# Reading an Interface Residue by Residue: A Nanobody Against an ADF-H Domain

The target is an ADF-H domain-containing protein from Basidiomycota; domains of this family are best known for binding actin. The binder is a nanobody, whose three loops, CDR1 to CDR3, usually do most of the binding. Both chains are numbered sequentially from their first residue, so the nanobody numbers follow no antibody scheme.

Target sequence: MASNSSTIDIPSSVVVRIQKFRLTPSKAAITALVFKIDRKTLTLEIEEELTTGLTCVEDLIQELPENSPRFLIVNYKLNHRDGRVSYPLFLLYWAPQTSPLDLSTLYASALSNFSVKSDVAKVIDVRDAEISTSQLNQRLGA

Starting nanobody: DVQLVESGGGLVQPGGSLRLSCAASESISRFYRMAWYRQGPGEQRELVAVINIEGNTEYADSVKGRFTISRDNAKNMVYLLMSNLRPEDTAVYYCNRRERSPWGQGTQVTVSS

This is the structural model for those sequences.
Amino acid sequence: MASNSSTIDIPSSVVVRIQKFRLTPSKAAITALVFKIDRKTLTLEIEEELTTGLTCVEDLIQELPENSPRFLIVNYKLNHRDGRVSYPLFLLYWAPQTSPLDLSTLYASALSNFSVKSDVAKVIDVRDAEISTSQLNQRLGA
Amino acid sequence: DVQLVESGGGLVQPGGSLRLSCAASESISRFYRMAWYRQGPGEQRELVAVINIEGNTEYADSVKGRFTISRDNAKNMVYLLMSNLRPEDTAVYYCNRRERSPWGQGTQVTVSS
Repeated sequence: MASNSSTIDIPSSVVVRIQKFRLTPSKAAITALVFKIDRKTLTLEIEEELTTGLTCVEDLIQELPENSPRFLIVNYKLNHRDGRVSYPLFLLYWAPQTSPLDLSTLYASALSNFSVKSDVAKVIDVRDAEISTSQLNQRLGA
Repeated sequence: DVQLVESGGGLVQPGGSLRLSCAASESISRFYRMAWYRQGPGEQRELVAVINIEGNTEYADSVKGRFTISRDNAKNMVYLLMSNLRPEDTAVYYCNRRERSPWGQGTQVTVSS
């Protein structure tokens, strides 16, 4: 059977929190919401909000578990080659290849629905447990 | 890799207090979060307390109101003040920034009945 549609509940309170995050001004180079699926309740929940102290994506990924997936909604200061600065919002799908198969399957099954419900269509997946600033900027069109 | 050395554990009677310390080999001022975990015999590690770089804290329900996490970035230290200890708090306690290798040896806390 192909991938099953997700049984993961994404509460309206989580959606509302993402909208608040989107509308909140930030001076930081990176701010993010970190989401974890609770395996007992099969519910996506906000694990934490990263508001300060992160200057690059390399520092961001050091705050993530090495063998377990997460979703993040990231507000990122992007410097373009022409000197323009933008602040794209994207979904970072943290999916290290060392994650247990059942967890990897669970997060993979929820990704499409979360992208829709969060109203964030740009997805950057990280499977090798690393991504450089250069790689991220390229994937974001800079 | 960051080396983490936990200390301050010991044998204590129920209702007693201990302060655990965690010394890091590198500056923790760059770490967004620091946390304490604990592991009983044959159990998985479980999260006990979290403190982020802004000083905001979160606690497991089982320790809320009894434990206090703090961090001293200048000394590269993280602390866990444990009060009103109960036998179910008996465990090896570890500090870490997240569920990531490497882990320290931990420090044993034993609350005698």

Every structure and every binding outcome described here is calculated, not measured at the bench. The starting design is the first template. Its modelled placement on the target is too uncertain to read, so no contact can be assigned to it. Each variant is compared with the template current at that point.

## 1. Y32L/R97Y

Y32L/R97Y weakens predicted binding to the target, and the template stays. The first change, in CDR1, replaces an aromatic residue with a smaller aliphatic one. The second, in CDR3, trades a positive charge for an aromatic ring. Neither the template nor the variant has a dependable placement, so contacts cannot explain the result.

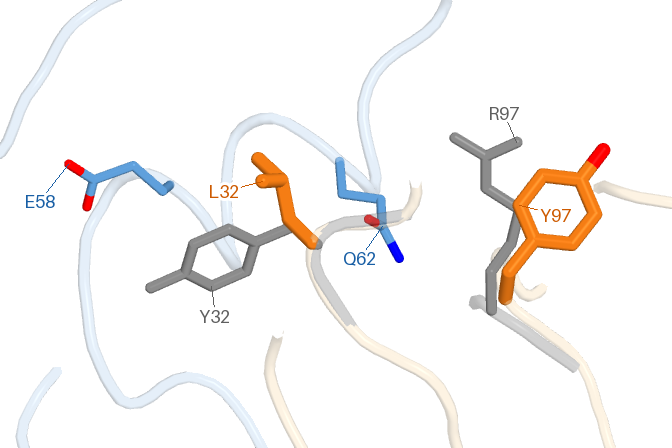
Y32L and R97Y, with the old side chains in gray, the new ones in orange and target residues E58 and Q62 in blue. The close-ups each come from a single predicted structure, whose polar contacts are dashed; the text counts only contacts that most of the models share.

## 2. R97N/R100L

Here's the takeaway for R97N/R100L: predicted binding deteriorates, and the template is kept. Both changes fall in CDR3 and both remove a positive charge, leaving a short polar side chain at 97 and a nonpolar one at 100. The loss of charge may matter, but with no readable interface on either side of the comparison, that remains a guess.

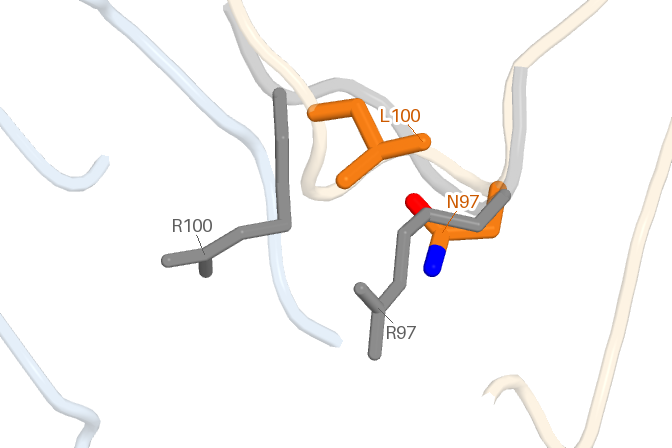
R97N and R100L in CDR3, with no target residue close enough to be drawn.

## 3. E58N/E99R

After E58N/E99R, the binder likely binds more loosely, so the template does not change. E58N removes a negative charge from CDR2, while E99R reverses one in CDR3. The model still gives no trustworthy contacts for either residue, before or after, and the two effects cannot be separated.

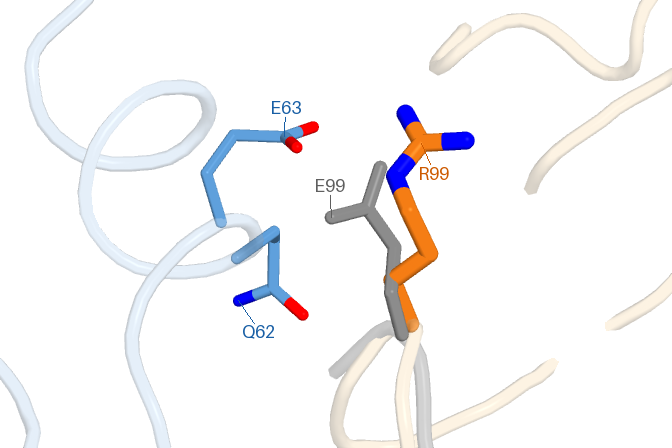
The E99R change in CDR3, shown with target residues Q62 and E63.

## 4. E54D/S101A

Annotation for E54D/S101A: probably a worse binder. The template is retained. E54D, in CDR2, keeps the negative charge on a shorter side chain. S101A, in CDR3, removes a hydroxyl group and with it the side chain's ability to hydrogen-bond. Which change matters more is unknown, since the modelled placement stays unclear.

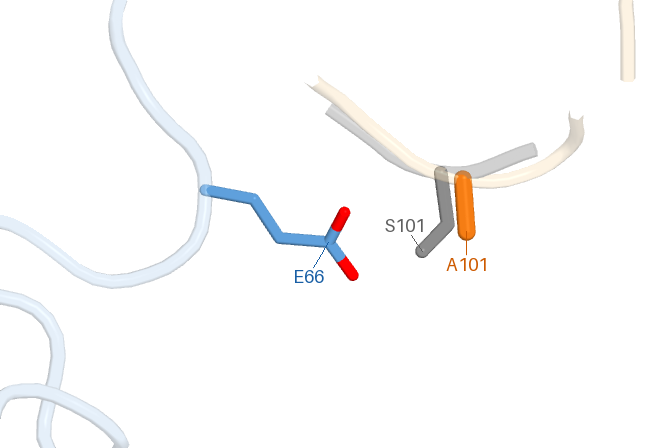
The S101A change in CDR3, shown with target residue E66.

## 5. Y32M

Honestly, the Y32M mutant looks like a large improvement in the predictions, and it becomes the new template. Y32 has no assignable contacts in the old template. M32, in CDR1, packs against the target's L50, T52, L54 and E63, and its backbone hydrogen-bonds to E63. Methionine's long nonpolar side chain plausibly suits the two leucines.

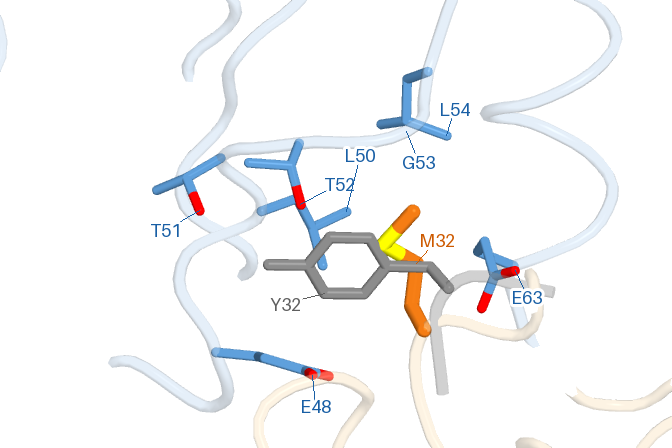
Y32M in CDR1, among target residues E48, L50, T51, T52, G53, L54 and E63.

## 6. R98F/R100L

Predicted binding strength for the R98F/R100L variant seems far lower than for the template, which therefore stands. In the template, R98 packs against the target's E47 and P65, forms salt bridges with E47 and E48, and hydrogen-bonds through its side chain to the backbone of E63. R100 packs on Q62 and L64 and reaches the backbone of I61, Q62 and L64. The variant has no reliable placement. Two nonpolar side chains cannot replace these polar contacts, a likely reason for the loss, though the pair leaves the blame shared.

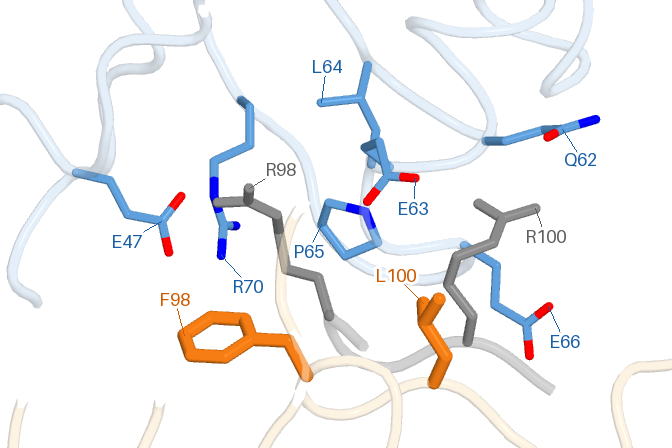
R98F and R100L in CDR3, with target residues E47, Q62, E63, L64, P65, E66 and R70.

## 7. R98Y/E99D

R98Y/E99D strengthens predicted binding to the target and is carried forward as the new template. Y98 gives up the salt bridges of R98 but still packs against E47 and P65, and hydrogen-bonds to E47 and to the target's R70. D99 keeps the backbone-to-backbone hydrogen bond that E99 made with E66, and adds packing on P65 and N67 plus hydrogen bonds to N67's side chain and backbone.

Nearby, the binder's N52 gains contact with E48, while R33 exchanges a salt bridge with E48 for a hydrogen bond to the backbone of E63. One plausible benefit is that an uncharged residue at 98 sits more easily beside the positive R70. The two changes are not tested apart.

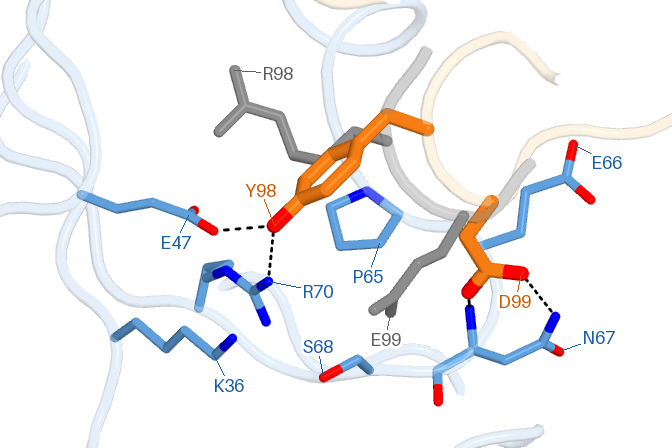
R98Y and E99D in CDR3, with target residues K36, E47, P65, E66, N67, S68 and R70.

## 8. R97Y/S101N

Here's the takeaway for R97Y/S101N: predicted binding deteriorates badly, and the template remains. There, R97 packs on the target's Q62 and forms a salt bridge with E63, while S101 hydrogen-bonds to E66 through both backbone and side chain. The variant has no dependable placement. Tyrosine cannot supply the charge that pairs with E63, which may contribute, but S101N could be equally responsible.

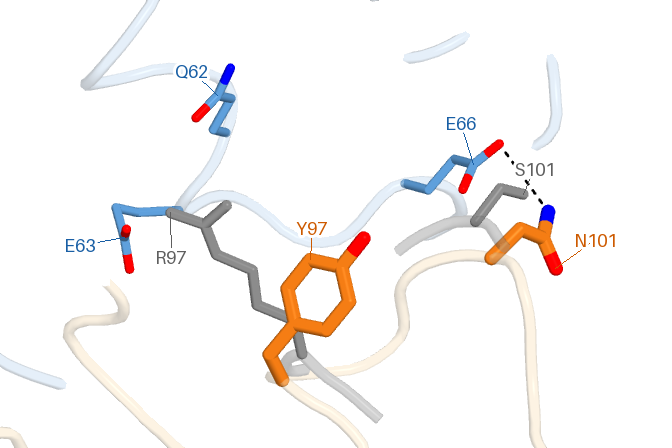
R97Y and S101N in CDR3, with target residues Q62, E63 and E66.

## 9. Y98F/S101R

After Y98F/S101R, the binder likely binds much more loosely, so the template holds. F98 keeps only marginal contact with E47, P65 and R70, having no hydroxyl with which to hydrogen-bond. R101 still packs on E66 but now reaches A129 and forms a salt bridge with E130, elsewhere on the target.

The whole binder shifts: M32 leaves L50 and E63 for E48, and R30 pairs with E63. The new salt bridges evidently do not compensate in the prediction, perhaps because the hydrogen bonds of Y98 and S101 are gone.

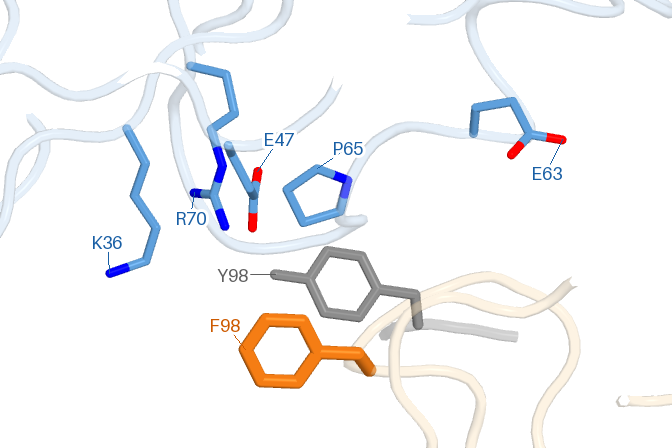
The Y98F change in CDR3, with target residues K36, E47, E63, P65 and R70.

## 10. R100K/S101K

Annotation for R100K/S101K: probably a far worse binder. The template is unchanged. Its R100 packs on the target's Q62 and E66, forms a salt bridge with E66, and hydrogen-bonds to the backbone of I61 and L64; S101 also bonds to E66. Both lysines lose any reliable placement. Lysine keeps arginine's charge but has fewer hydrogen-bonding groups, which may be why charge alone does not suffice at 100. S101K clouds that reading.

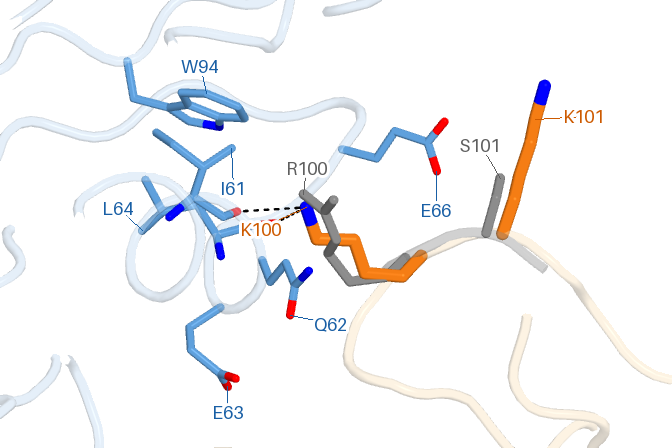
R100K and S101K in CDR3, with target residues I61, Q62, E63, L64, E66 and W94.

## 11. M32Y/Y98N

Honestly, the M32Y/Y98N mutant looks like an improvement in the predictions, and it becomes the new template. M32Y restores the original CDR1 residue. Y32 packs against E48, L50 and E63, keeps the backbone hydrogen bond to E63, and adds side-chain hydrogen bonds to the backbone of T51 and T52. N98 gives up Y98's contacts with E47, P65 and R70 for a hydrogen bond to the backbone of E63.

R33 regains its salt bridge with E48, while D99 loses its hydrogen bonds to N67. Tyrosine's hydroxyl, which methionine lacks, may help at 32; the share owed to N98 is unresolved.

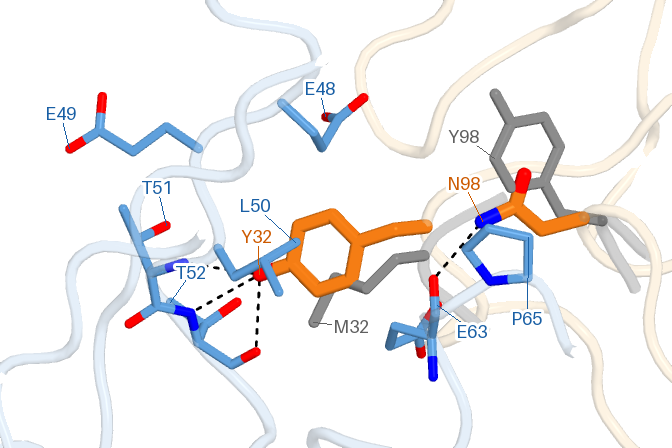
M32Y in CDR1 and Y98N in CDR3, with target residues E48, E49, L50, T51, T52, E63 and P65.

## 12. R100T

Predicted binding strength for the R100T variant seems far lower than for the template, which is kept. R100 hydrogen-bonds to the backbone of the target's I61, Q62 and L64, packs on Q62, L64 and E66, and forms a salt bridge with E66. T100 has no trustworthy placement. Here the change stands alone, so the loss belongs to position 100: threonine is short and uncharged, and probably cannot cover the same ground.

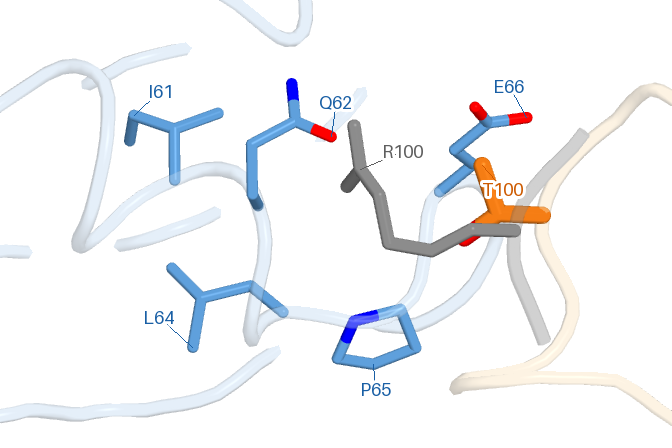
R100T in CDR3, with target residues I61, Q62, L64, P65 and E66.

## 13. Y32A/R97K

Y32A/R97K sharply weakens predicted binding to the target, and the template stays. A32 still touches E48 and keeps the backbone hydrogen bond to E63, but loses the packing on L50 and E63 and the bonds to T51 and T52. K97 keeps its charge yet only grazes Q62, without the salt bridge to E63 that R97 makes. Alanine is probably too small to fill tyrosine's place, though K97 may share the cost.

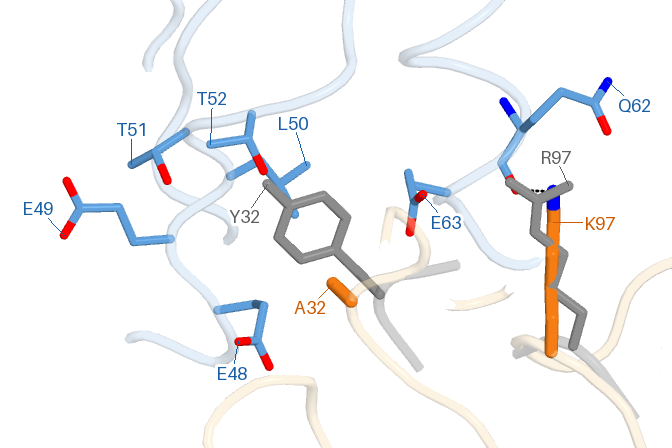
Y32A in CDR1 and R97K in CDR3, with target residues E48, E49, L50, T51, T52, Q62 and E63.

## 14. D99L

Here's the takeaway for D99L: predicted binding deteriorates severely, and the template is retained. D99 packs on the target's P65 and shares a backbone-to-backbone hydrogen bond with E66. L99 has no reliable placement. Leucine could in principle pack on proline and still offer its backbone, so these contacts do not fully explain the loss; the removal of a polar, charged side chain may be part of it.

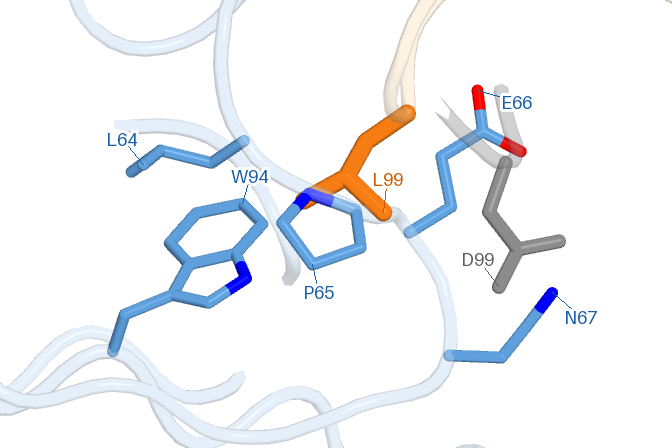
D99L in CDR3, with target residues L64, P65, E66, N67 and W94.

## 15. Y32V/R100M

After Y32V/R100M, the binder likely binds much more loosely, so the template stands. It loses Y32's packing on E48, L50 and E63 and its bonds to T51 and T52, together with R100's contacts from I61 to E66. Neither replacement can be placed with confidence. Both new side chains are nonpolar and cannot restore the lost hydrogen bonds, a probable factor, but the pair does not show which loss weighs more.

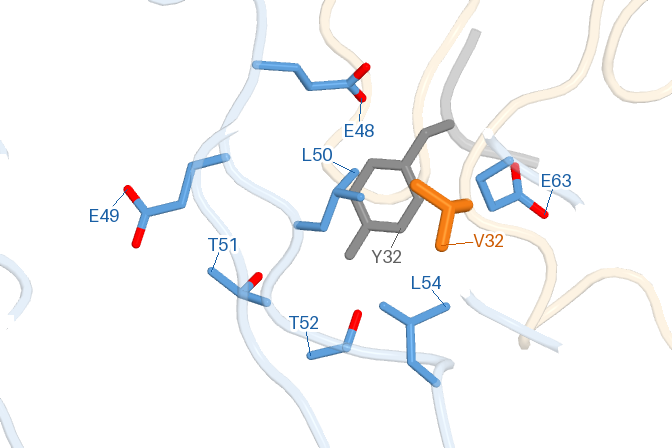
The Y32V change in CDR1, with target residues E48, E49, L50, T51, T52, L54 and E63.

## 16. R97N

Annotation for R97N: probably a far worse binder. The template is unchanged. R97 packs on the target's Q62, hydrogen-bonds to its backbone, and forms a salt bridge with E63. N97 retains only faint contact with these two residues. As a single change, this ties the loss to position 97, where asparagine is likely too short and lacks the charge to pair with E63.

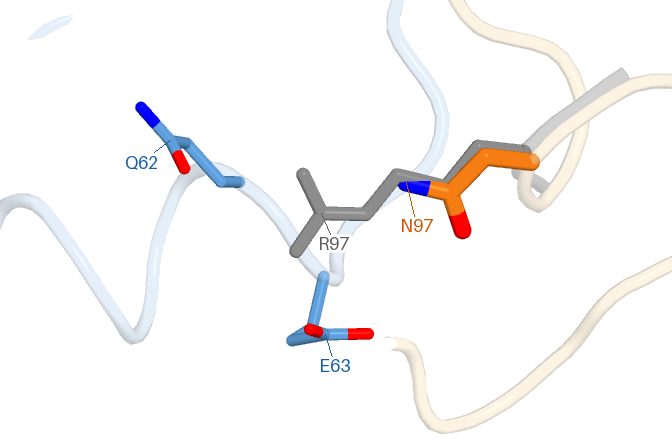
R97N in CDR3, with target residues Q62 and E63.

## 17. Y32R

Honestly, the Y32R mutant looks like a large step backward in the predictions, and the template is kept. Yet R32 still packs on L50 and E63, keeps the backbone hydrogen bond to E63, and bonds to T52 through its side chain. It loses the contacts with E48 and T51. Elsewhere, D61 loses its salt bridge with the target's K40, and the binder's E54 comes close to E48, a pairing of like charges that may hurt. The contacts only partly account for so large a drop.

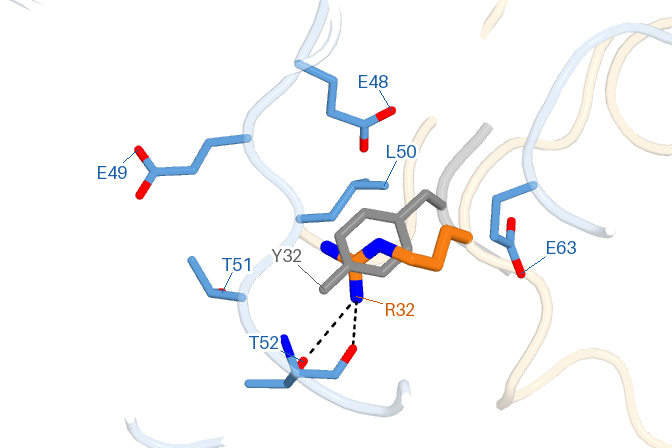
Y32R in CDR1, with target residues E48, E49, L50, T51, T52 and E63.

## 18. R30T/R97Y

Predicted binding strength for the R30T/R97Y variant seems far lower than for the template, which remains in place. R30 makes only slight contact with G53 and E63, and T30 makes even less. Y97 merely brushes Q62, losing the salt bridge with E63. The binder shifts, R100 loses its packing and salt bridge with E66, and D61 loses K40. The missing charge at 97 is a likely contributor, although R30T is not tested alone.

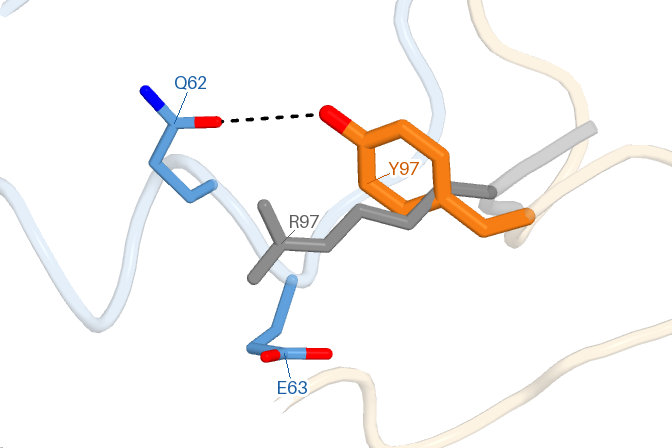
The R97Y change in CDR3, with target residues Q62 and E63.

## The Best Design and Its Lessons

The best design overall is the M32Y/Y98N variant. Because M32Y restores the original tyrosine, it differs from the starting nanobody only by R98N and E99D. Its predicted binding is far better than the start's, and its modelled interface is well defined.

Final nanobody: DVQLVESGGGLVQPGGSLRLSCAASESISRFYRMAWYRQGPGEQRELVAVINIEGNTEYADSVKGRFTISRDNAKNMVYLLMSNLRPEDTAVYYCNRNDRSPWGQGTQVTVSS

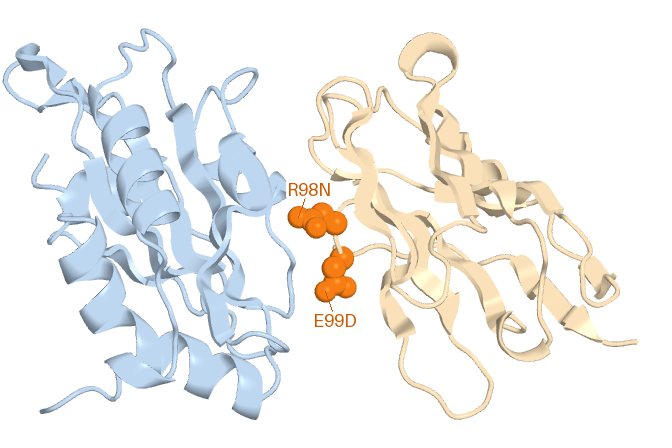
The whole final complex, with the target in pale blue, the binder in pale orange and the side chains that differ from the start as orange spheres.

The predictions favor a binder that answers this target's acidic surface with well-placed arginines. R97 serves Q62 and E63, and R100 serves the stretch from I61 to E66. Asparagine at 97 and threonine at 100 each fail alone. Lysine also fails at both positions, though only alongside other changes, so positive charge by itself may not be enough.

Position 32 favors a large side chain that can lie against L50 and E63. Tyrosine is best in the final setting, although methionine helps in the earlier one. Alanine, valine and leucine do poorly in paired changes, and arginine does poorly alone.

Position 98 is more tolerant: arginine, tyrosine and asparagine all appear in successive templates, while phenylalanine fails twice in company. A side chain able to hydrogen-bond seems the safer choice. At 99, aspartate is favored and leucine is not. At 101, serine bonds to E66, and alanine, asparagine, arginine and lysine all accompany losses, but never as single changes.

R33 and N52 meet E47 and E48, and D61 pairs with K40. None of the three is varied, so keeping them is a caution rather than a tested rule. Above all, the predictions advise against placing nonpolar side chains where CDR3 meets the target's acidic and backbone groups.